Q: An arginine at the start of a helix stands out at this site, ringed by glutamates from the binder. The target is a LuxR family transcriptional regulator from Alphaproteobacteria, or possibly one domain of it: MNQMIETGEAAHGSPGRDTAVSRAETWPRVLIISDVRLYREGLALSLARGGALEVVGATSSADAIESTEALCPDAVLLDGSLPNGLALSRAILRGAPSTRIVGFGIDGDEHGVLACAEAGLSAFVWREGTTAELAAAVGHAMRGELPCSPRIAGMLFNRLGCLAGDRDPARGEPSLLTRREQQIAELIAQGLSNKEVAMQLRIGAATVKNHVHNILEKLKIKRRAAITAYLRG

The starting design is a minibinder of 83 residues: HRAARFRDRAADVAEELYRFLRRFRFEPDEEELRHLLPEIYLERFPEEGETPEFRRFVERFVNNNFPDLLAALREFEARDRNQ

Predicted structure:
């Protein structure tokens, strides 16, 4: 039997408050970012004709962050040919985390797709894609969807598995230092001598000295005093 | 002087437009082409600057030579189709 939770929305007595659905018929507001005048003018013209989204601006990469903040678009169409496009995507998302970024003119190699995903793009359209496909991609991104080939889906799924393995909750990023080395480095940062570290950890002072040597090599620093700066940095 | 320079450049302008249309599969009507072609010229040949007077000249010249520009565009399309 289906859950009675379906009727639970009615029990909250607020019909339509949660229905972003009533706003789903509102066209997404879109900002175009490209350094090529023809792309800005041509895409704005084509997308306006299509009638599925509202182009609220078209600007260069230099003005992208300011324009995004001023216009508050639902989505940004980012020219994939921009040399710093992925870094720009990250910067836009830092200032406007709810904005969807859709890349256009993306080259079709596997590294490009993964790089787009890691930079936070919500969707992309290949170099040969049409403006109709770009408008559709915006619509899907606004719904949290990404239509993609089984090959692309497999790449993204596999990449997610690799990231999950690397993000062991006990490790976060892969650790350069062993658990014991990290303990020792932290005590050194607190100002303890090797002898004091040895007493606190109940190991030999020579053992501590060997660990300090390994810590310095792993962190690529030359002096014990630099451990404090490295850890507090 | 400007008119002669523009005719010498018509193939370049048509080719630039063709590359855009192929890349994005955009099929503009004639009014849209008349809007886009001046922008292509101004970006491709920036040495004259973008004074309002020069923009109006480019727009007038595109309109007066539109059949030739359209023919050049169609010629690029035909060559590609035969490749």
């Amino acid at each position: 039997m289906n859950q009675m939770i379906e009727t639970g929305e009615a029990a909250h007595g607020s019909p339509g408050r949660d229905t972003a659905v009533s706003r789903a018929e509102t066209w997404p507001r879109v900002l175009i970012i490209s350094d090529v005048r023809l792309y800005r003018e041509g895409l704005a013209l084509s997308l306006a004709r299509g009638g599925a989204l509202e182009v609220v601006g078209a600007t260069s990469s230099a003005d992208a962050i300011e324009s995004t903040e001023a216009l508050c678009p639902d989505a940004v169409l980012l020219d994939g040919s921009l040399p710093n496009g992925l870094a720009l995507s990250r910067a836009i998302l830092r200032g406007a985390p709810s904005t969807r970024i859709v890349g256009f003119g993306i080259d079709g190699d596997e590294h490009g797709v993964l790089a787009c995903a890691e930079a936070g793009l919500s969707a992309f359209v290949w170099r040969e894609g049409t403006t109709a496909e770009l408008a559709a991609a915006v619509g899907h991104a606004m719904r949290g969807e990404l239509p993609c080939s089984p090959r692309i889906a497999g790449m993204l799924f596999n990449r997610l598995g690799c990231l999950a393995g690397d993000r062991d909750p006990a490790r976060g990023e892969p650790s350069l230092l062993t658990r014991r080395e990290q303990q020792i480095a932290e005590l050194i940062a607190q100002g303890l001598s090797n002898k004091e570290v040895a007493m606190q950890l109940r190991i030999g002072a020579a053992t501590v000295k060997n660990h300090v040597h390994n810590i310095l090599e792993k962190l690529k620093i030359k002096r014990r005093a630099a451990i404090t700066a490295y850890l507090r940095g | 002087h400007r008119a002669a320079r523009f005719r010498d450049r018509a193939a370049d302008v048509a080719e630039e437009l063709y590359r855009f249309l192929r890349r994005f599969r955009f099929e503009p009507d004639e009014e849209e082409l008349r809007h886009l072609l001046p922008e292509i010229y101004l970006e491709r040949f920036p040495e004259e600057g973008e004074t309002p007077e020069f923009r109006r000249f480019v727009e007038r010249f595109v309109n007066n030579n539109f059949p030739d520009l359209l023919a050049a565009l169609r010629e690029f399309e035909a060559r590609d189709r035969n490749q």

How do the two fit together?

A: The structures and outcomes here are all computed, and none is measured by experiment. That arginine is the target's R37, which meets the binder's E39, E43 and E50. Beside it runs a largely nonpolar stretch of the target, including L38, Y39, G42, L43 and L45, with R49 at the far end. The binder covers this surface with its first two helices and the loop between them.

Q: Each round edits the best design so far. What happens with H35->Y, in the binder's second helix?

A: Predicted affinity rises, and the edit is carried forward. The histidine forms a hydrogen bond with the target's E41. Tyrosine keeps that bond and also rests against E41 and L45. The likely gain is that its larger ring covers nonpolar surface while still offering the glutamate a polar partner.

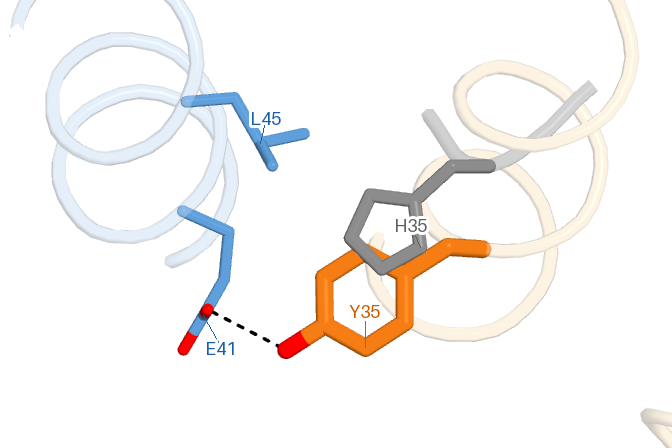
H35->Y beside the target's E41 and L45, with the old side chain in gray, the new one in orange and target residues in blue. Each close-up shows one of several predicted models, with close polar atoms joined by dashes; a bond that most other predictions lack is treated as absent in the text.

Q: What about F26->Q, in the loop after the first helix?

A: The variant scores far below the best design so far. The phenylalanine lies across the target's L45, S46 and R49, and with glutamine the prediction gives no reliable placement for the binder. A flexible, polar amide is probably a poor substitute for a broad ring against leucine and the carbon chain of arginine.

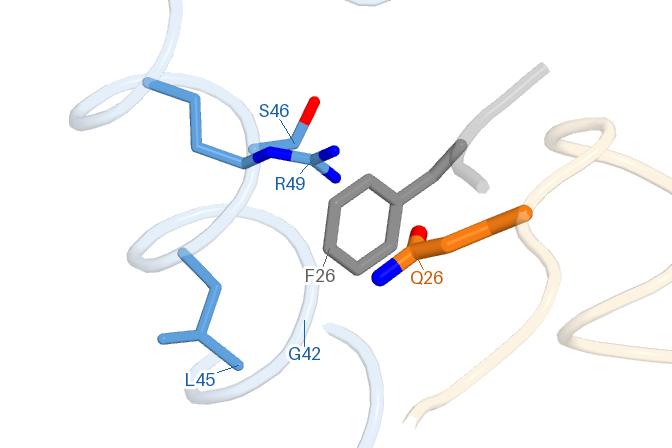
F26->Q laid onto the earlier design's pose, with the target's G42, L45, S46 and R49.

Q: How does E39->Y fare in the second helix?

A: It is a poorer predicted binder. The binder's E39 leans on the target's R37 and forms a salt bridge with it. Tyrosine can stack against an arginine in principle, but no trustworthy pose emerges here. Losing the negative charge, adding bulk, or both could be responsible.

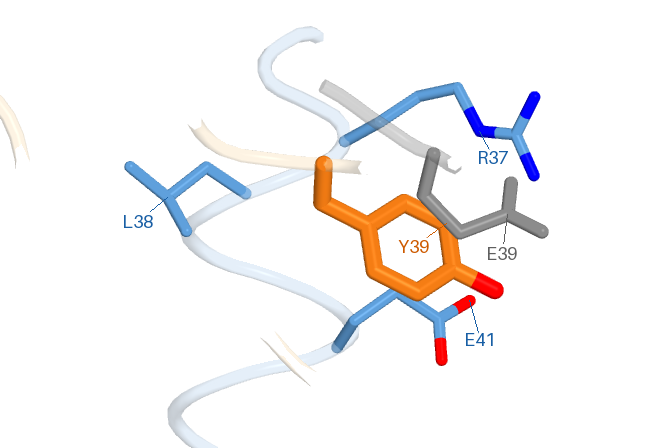
E39->Y near the target's R37, L38 and E41.

Q: And E39->W, at the same position?

A: Predicted affinity falls sharply. Tryptophan also gives up the salt bridge to the target's R37, and the binder's placement is again uncertain. Taken together, the two variants suggest that this spot suits a slim acidic side chain better than an aromatic one, with the bulkier ring faring worse.

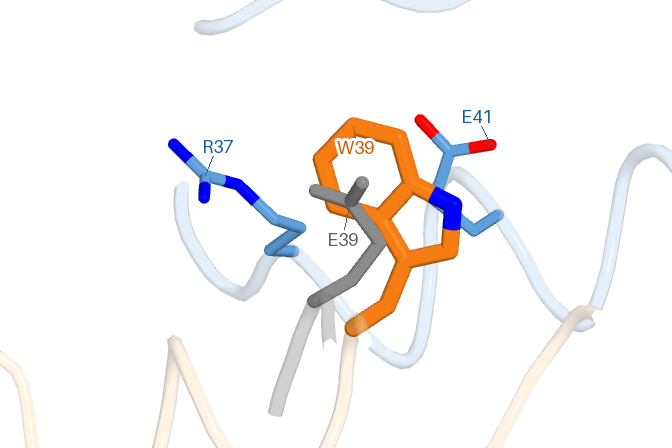
E39->W near the target's R37 and E41.

Q: Back in the loop, what does F26->H do?

A: The design is predicted to bind much worse. Histidine keeps a flat ring, but a smaller and more polar one, and no dependable pose shows it taking over from phenylalanine on the target's L45, S46 and R49. Ring shape alone seems insufficient for this patch.

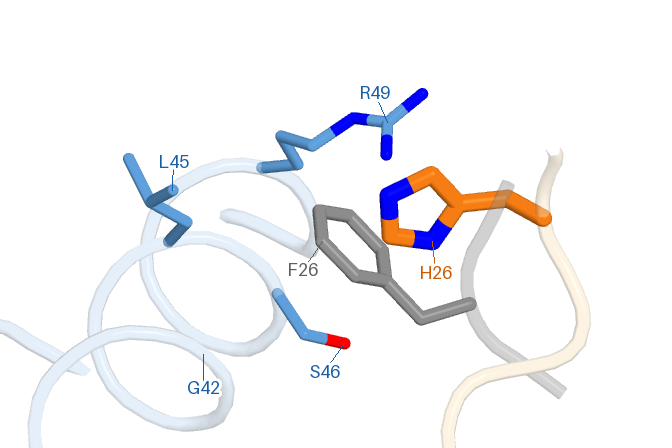
F26->H overlaid on the earlier design's pose, by the target's G42, L45, S46 and R49.

Q: What comes of I40->K, in the second helix?

A: Predicted affinity decreases greatly. The isoleucine makes a hydrophobic contact with the target's L38, whereas the lysine variant cannot be placed with confidence. Lysine would set a charge against that leucine, and a positive one in the neighbourhood of the target's R37. Either could be costly.

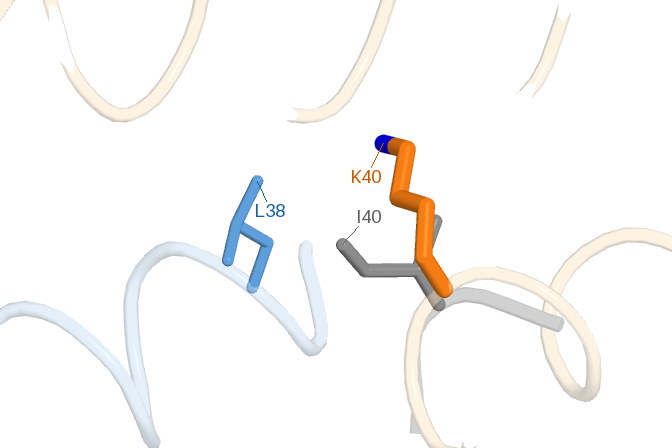
I40->K laid onto the earlier design's pose, next to the target's L38.

Q: How does the loop edit E27->M turn out?

A: It scores well below the best design so far, by a wide margin. The binder's E27 hydrogen-bonds to the target's R49 through its backbone, which methionine could do too, yet the modelled arrangement becomes unreliable. The contact does not explain the loss. Perhaps the negative charge helps near R49, or helps shape the loop.

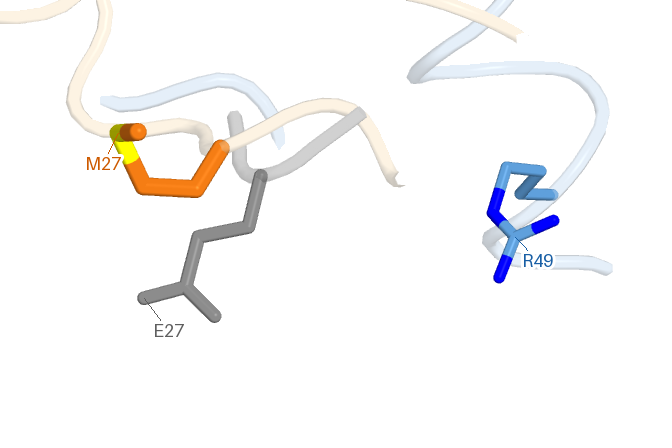
E27->M beside the target's R49.

Q: What is the result of F26->N?

A: This is a much poorer predicted binder, with no well-defined pose. Asparagine is short and polar, so it probably cannot cover the target's L45, S46 and R49 as phenylalanine does. Like the glutamine and histidine variants, it points to a need for a large hydrophobic side chain here.

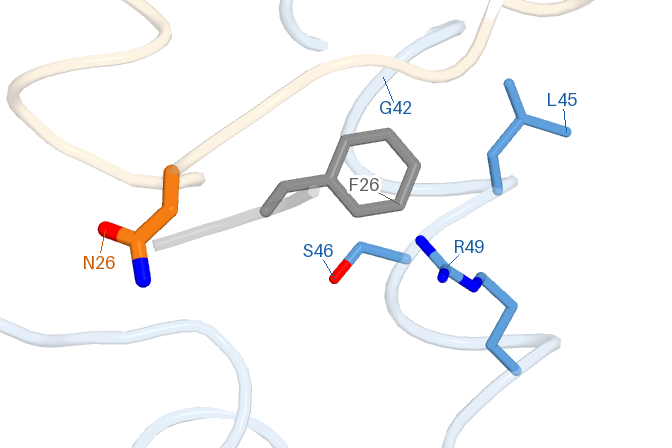
F26->N superposed on the earlier design's pose, with the target's G42, L45, S46 and R49.

Q: In the first helix, what follows from F20->W?

A: Predicted affinity falls steeply. The phenylalanine nestles among the target's L38, Y39, G42 and L43, where the glycine's lack of a side chain leaves room for a ring. With tryptophan the fit is unresolved. Since it is also aromatic and largely nonpolar, a plausible reading is that its double ring is too big for the space.

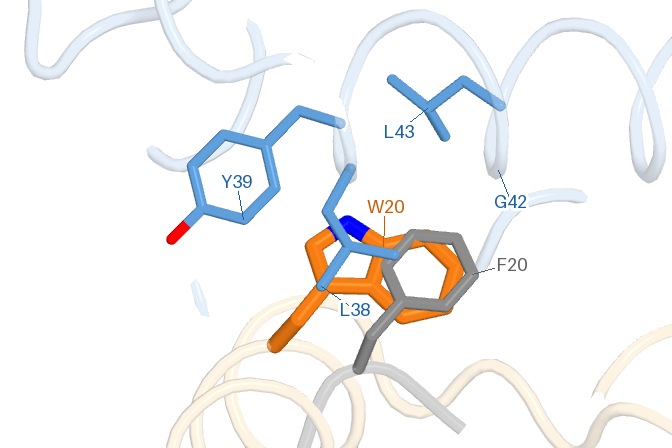
F20->W among the target's L38, Y39, G42 and L43.

Q: What about E43->D, in the second helix?

A: Predicted affinity increases greatly, and this edit joins H35->Y in the best design so far. The glutamate touches the target's V36 and R37 and hydrogen-bonds to the backbone of R37. Aspartate gives up V36 but keeps the packing and backbone bond with R37, and adds a salt bridge to it. The shorter side chain appears to put its charge where the arginine can use it.

Contacts also appear elsewhere: the binder's F24, L36 and E39 now touch the target's T130, G42 and E41, respectively. Closer seating of the whole binder may be part of the gain.

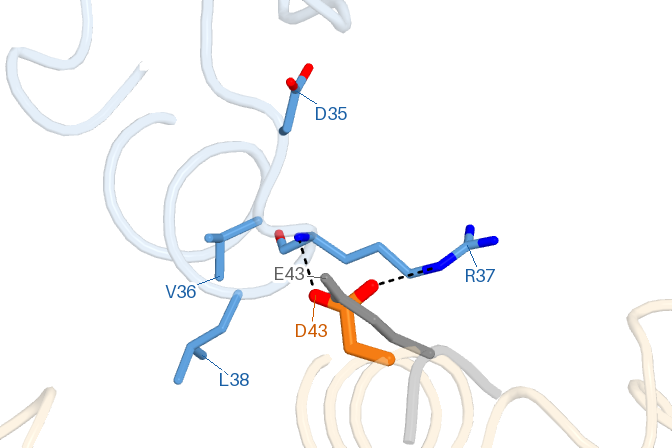
E43->D with the target's D35, V36, R37 and L38.

Q: How does L36->K, in the same helix, compare?

A: It is predicted to bind far worse. The leucine sits against the target's E41, G42 and L45. Lysine might seem a partner for E41, but the prediction settles on no convincing pose. The position probably needs nonpolar bulk against the target's helix, where a charged group would be hard to keep hydrated.

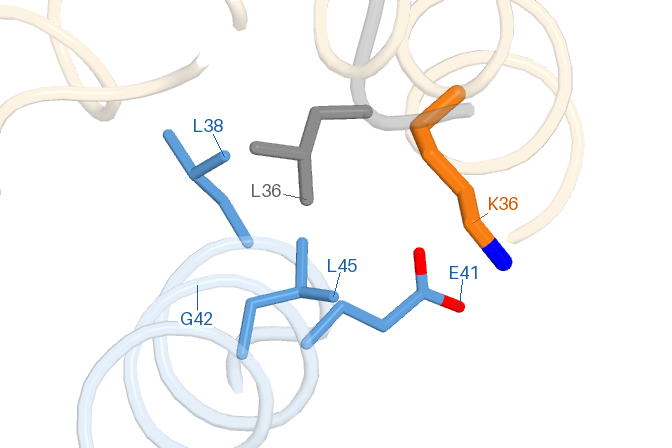
L36->K facing the target's L38, E41, G42 and L45.

Q: What does E48->Q do, in the loop after the second helix?

A: The variant scores above the best design so far and is kept, alongside H35->Y and E43->D. Neither the glutamate nor the glutamine makes a consistent contact with the target, so the contacts offer no explanation. Removing a negative charge could affect the binder's own loop or its overall electrostatics, but that is conjecture.

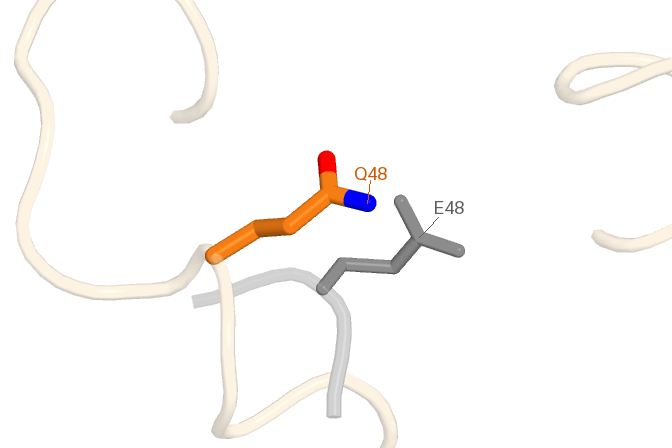
E48->Q, with the old binder laid onto the new pose and no target residue close enough to be drawn.

Q: And F24->Y, at the end of the first helix?

A: Predicted affinity decreases by a large margin. The phenylalanine is tucked against the target's L43, F104, T130 and L134, while its backbone hydrogen-bonds to T131. Tyrosine adds only a hydroxyl, yet the binder no longer has a credible placement. This mostly hydrophobic pocket may have neither room nor a partner for a polar tip.

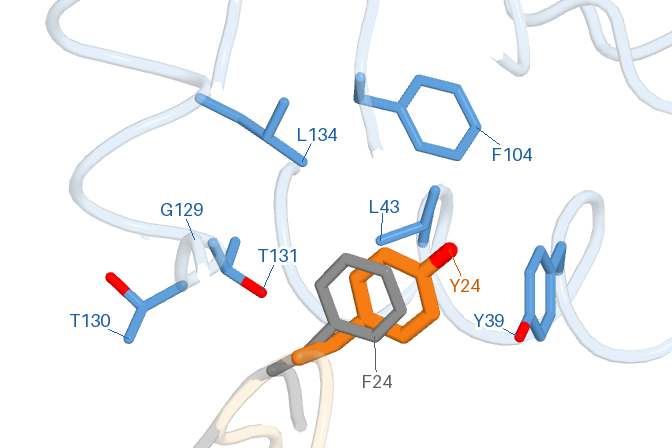
F24->Y laid onto the earlier design's pose, amid the target's Y39, L43, F104, T130, T131 and L134.

Q: What happens with E27->R in the adjoining loop?

A: The result is a far poorer predicted binder, whose pose is uncertain. Arginine could still supply the backbone bond to the target's R49, but it brings a like charge nearby. Repulsion cannot be the whole story, since neutral methionine also does badly. Both edits remove the glutamate, which suggests its side chain matters in a way the contacts do not show.

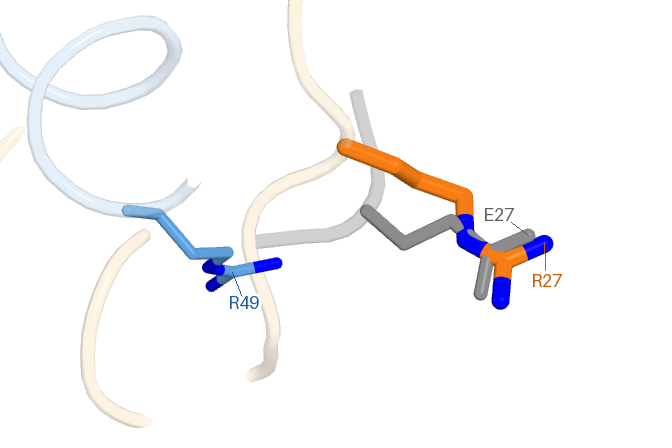
E27->R overlaid on the earlier design's pose, near the target's R49.

Q: How about E32->D, early in the second helix?

A: It scores far below the best design so far. Like the glutamate, aspartate touches the target's L45 and forms a salt bridge with R49. The differences lie elsewhere. The binder's E27 loses its backbone bond to R49, and its Y35 stops packing against the target's E41 and L45. Meanwhile the binder's E16 reaches the target's L38, its I40 touches R37, and its E39 gains a salt bridge to R37.

One inference is that the shorter side chain holds on to R49 only by shifting the interface, and the new contacts do not make up for the lost ones. The same shortening that helps at binder position 43 hurts here.

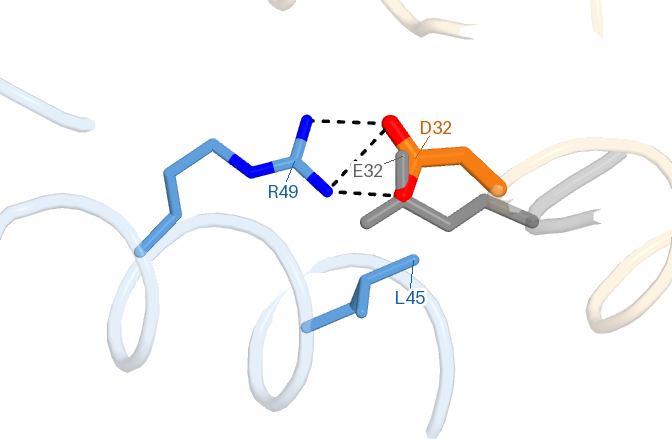
E32->D with the target's L45 and R49.

Q: What does F24->D give?

A: Predicted affinity falls a long way, and no reliable pose remains. Aspartate would remove the ring from among the target's L43, F104 and L134 and leave a charge in its place. Together with the tyrosine variant, this suggests that the pocket favors a fully nonpolar side chain.

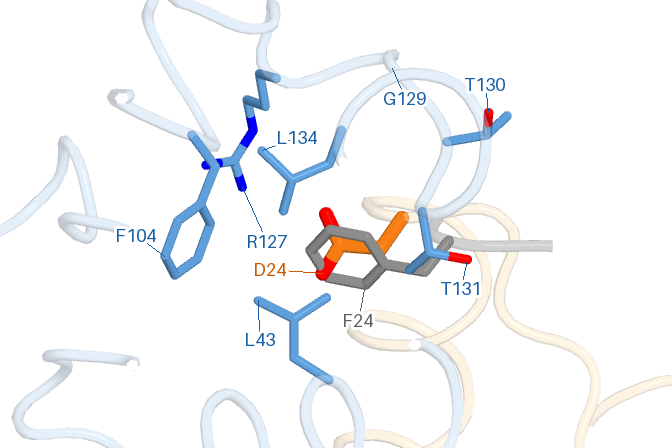
F24->D among the target's L43, F104, T130, T131 and L134.

Q: And R23->Q, in the first helix?

A: Predicted affinity is about unchanged, and the edit is not carried forward. The arginine rests on the target's Y39 and hydrogen-bonds both to it and to the backbone of R127. Glutamine loses the contacts with Y39, keeps the bond to R127 and adds one to the backbone of G129. The exchange seems roughly even.

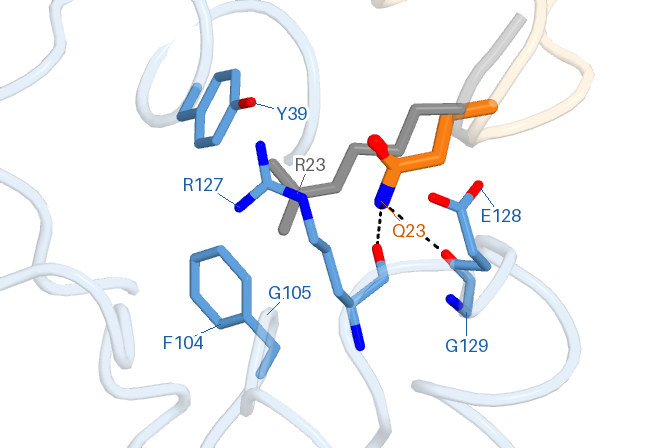
R23->Q near the target's Y39, R127, E128 and G129.

Q: Which design comes out best overall?

A: The one with H35->Y + E43->D + E48->Q. It is predicted to bind far better than the starting design, and its interface is modelled with confidence. Its sequence is: HRAARFRDRAADVAEELYRFLRRFRFEPDEEELRYLLPEIYLDRFPEQGETPEFRRFVERFVNNNFPDLLAALREFEARDRNQ

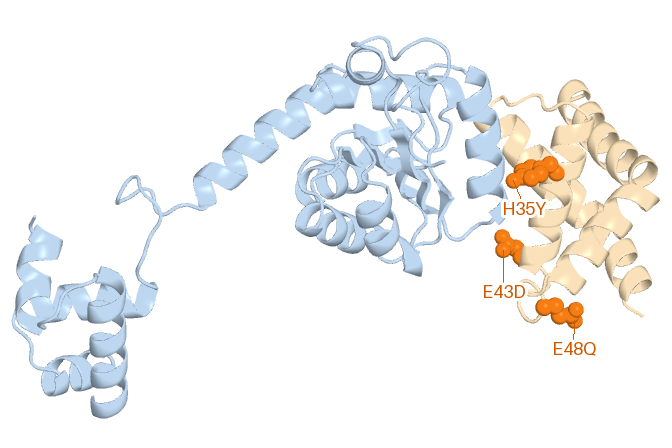
The whole final complex, with the target in pale blue, the binder in pale orange and side chains that differ from the start as orange spheres.

Q: What does this target want from a binder?

A: The predictions favor a closely fitted hydrophobic core. That means phenylalanine at binder position 20 over the target's G42, at 24 in the pocket by L43 and F104, and at 26 across L45 and R49. The binder's L36 and I40 add aliphatic contacts, and tyrosine at 35 combines packing with a hydrogen bond to the target's E41.

Around that core, they favor acidic side chains of the right length: aspartate at 43 and glutamate at 39 toward the target's R37, and glutamate at 32 and 27 toward R49. Binder position 23 accepts either arginine or glutamine, and glutamine is preferred to glutamate at 48 for reasons that remain unclear.

The changes to avoid, on these predictions, are polar or charged groups in the core, larger rings at 20 or 24, aromatics at 39, removal of the glutamate at 27 and a shorter acid at 32.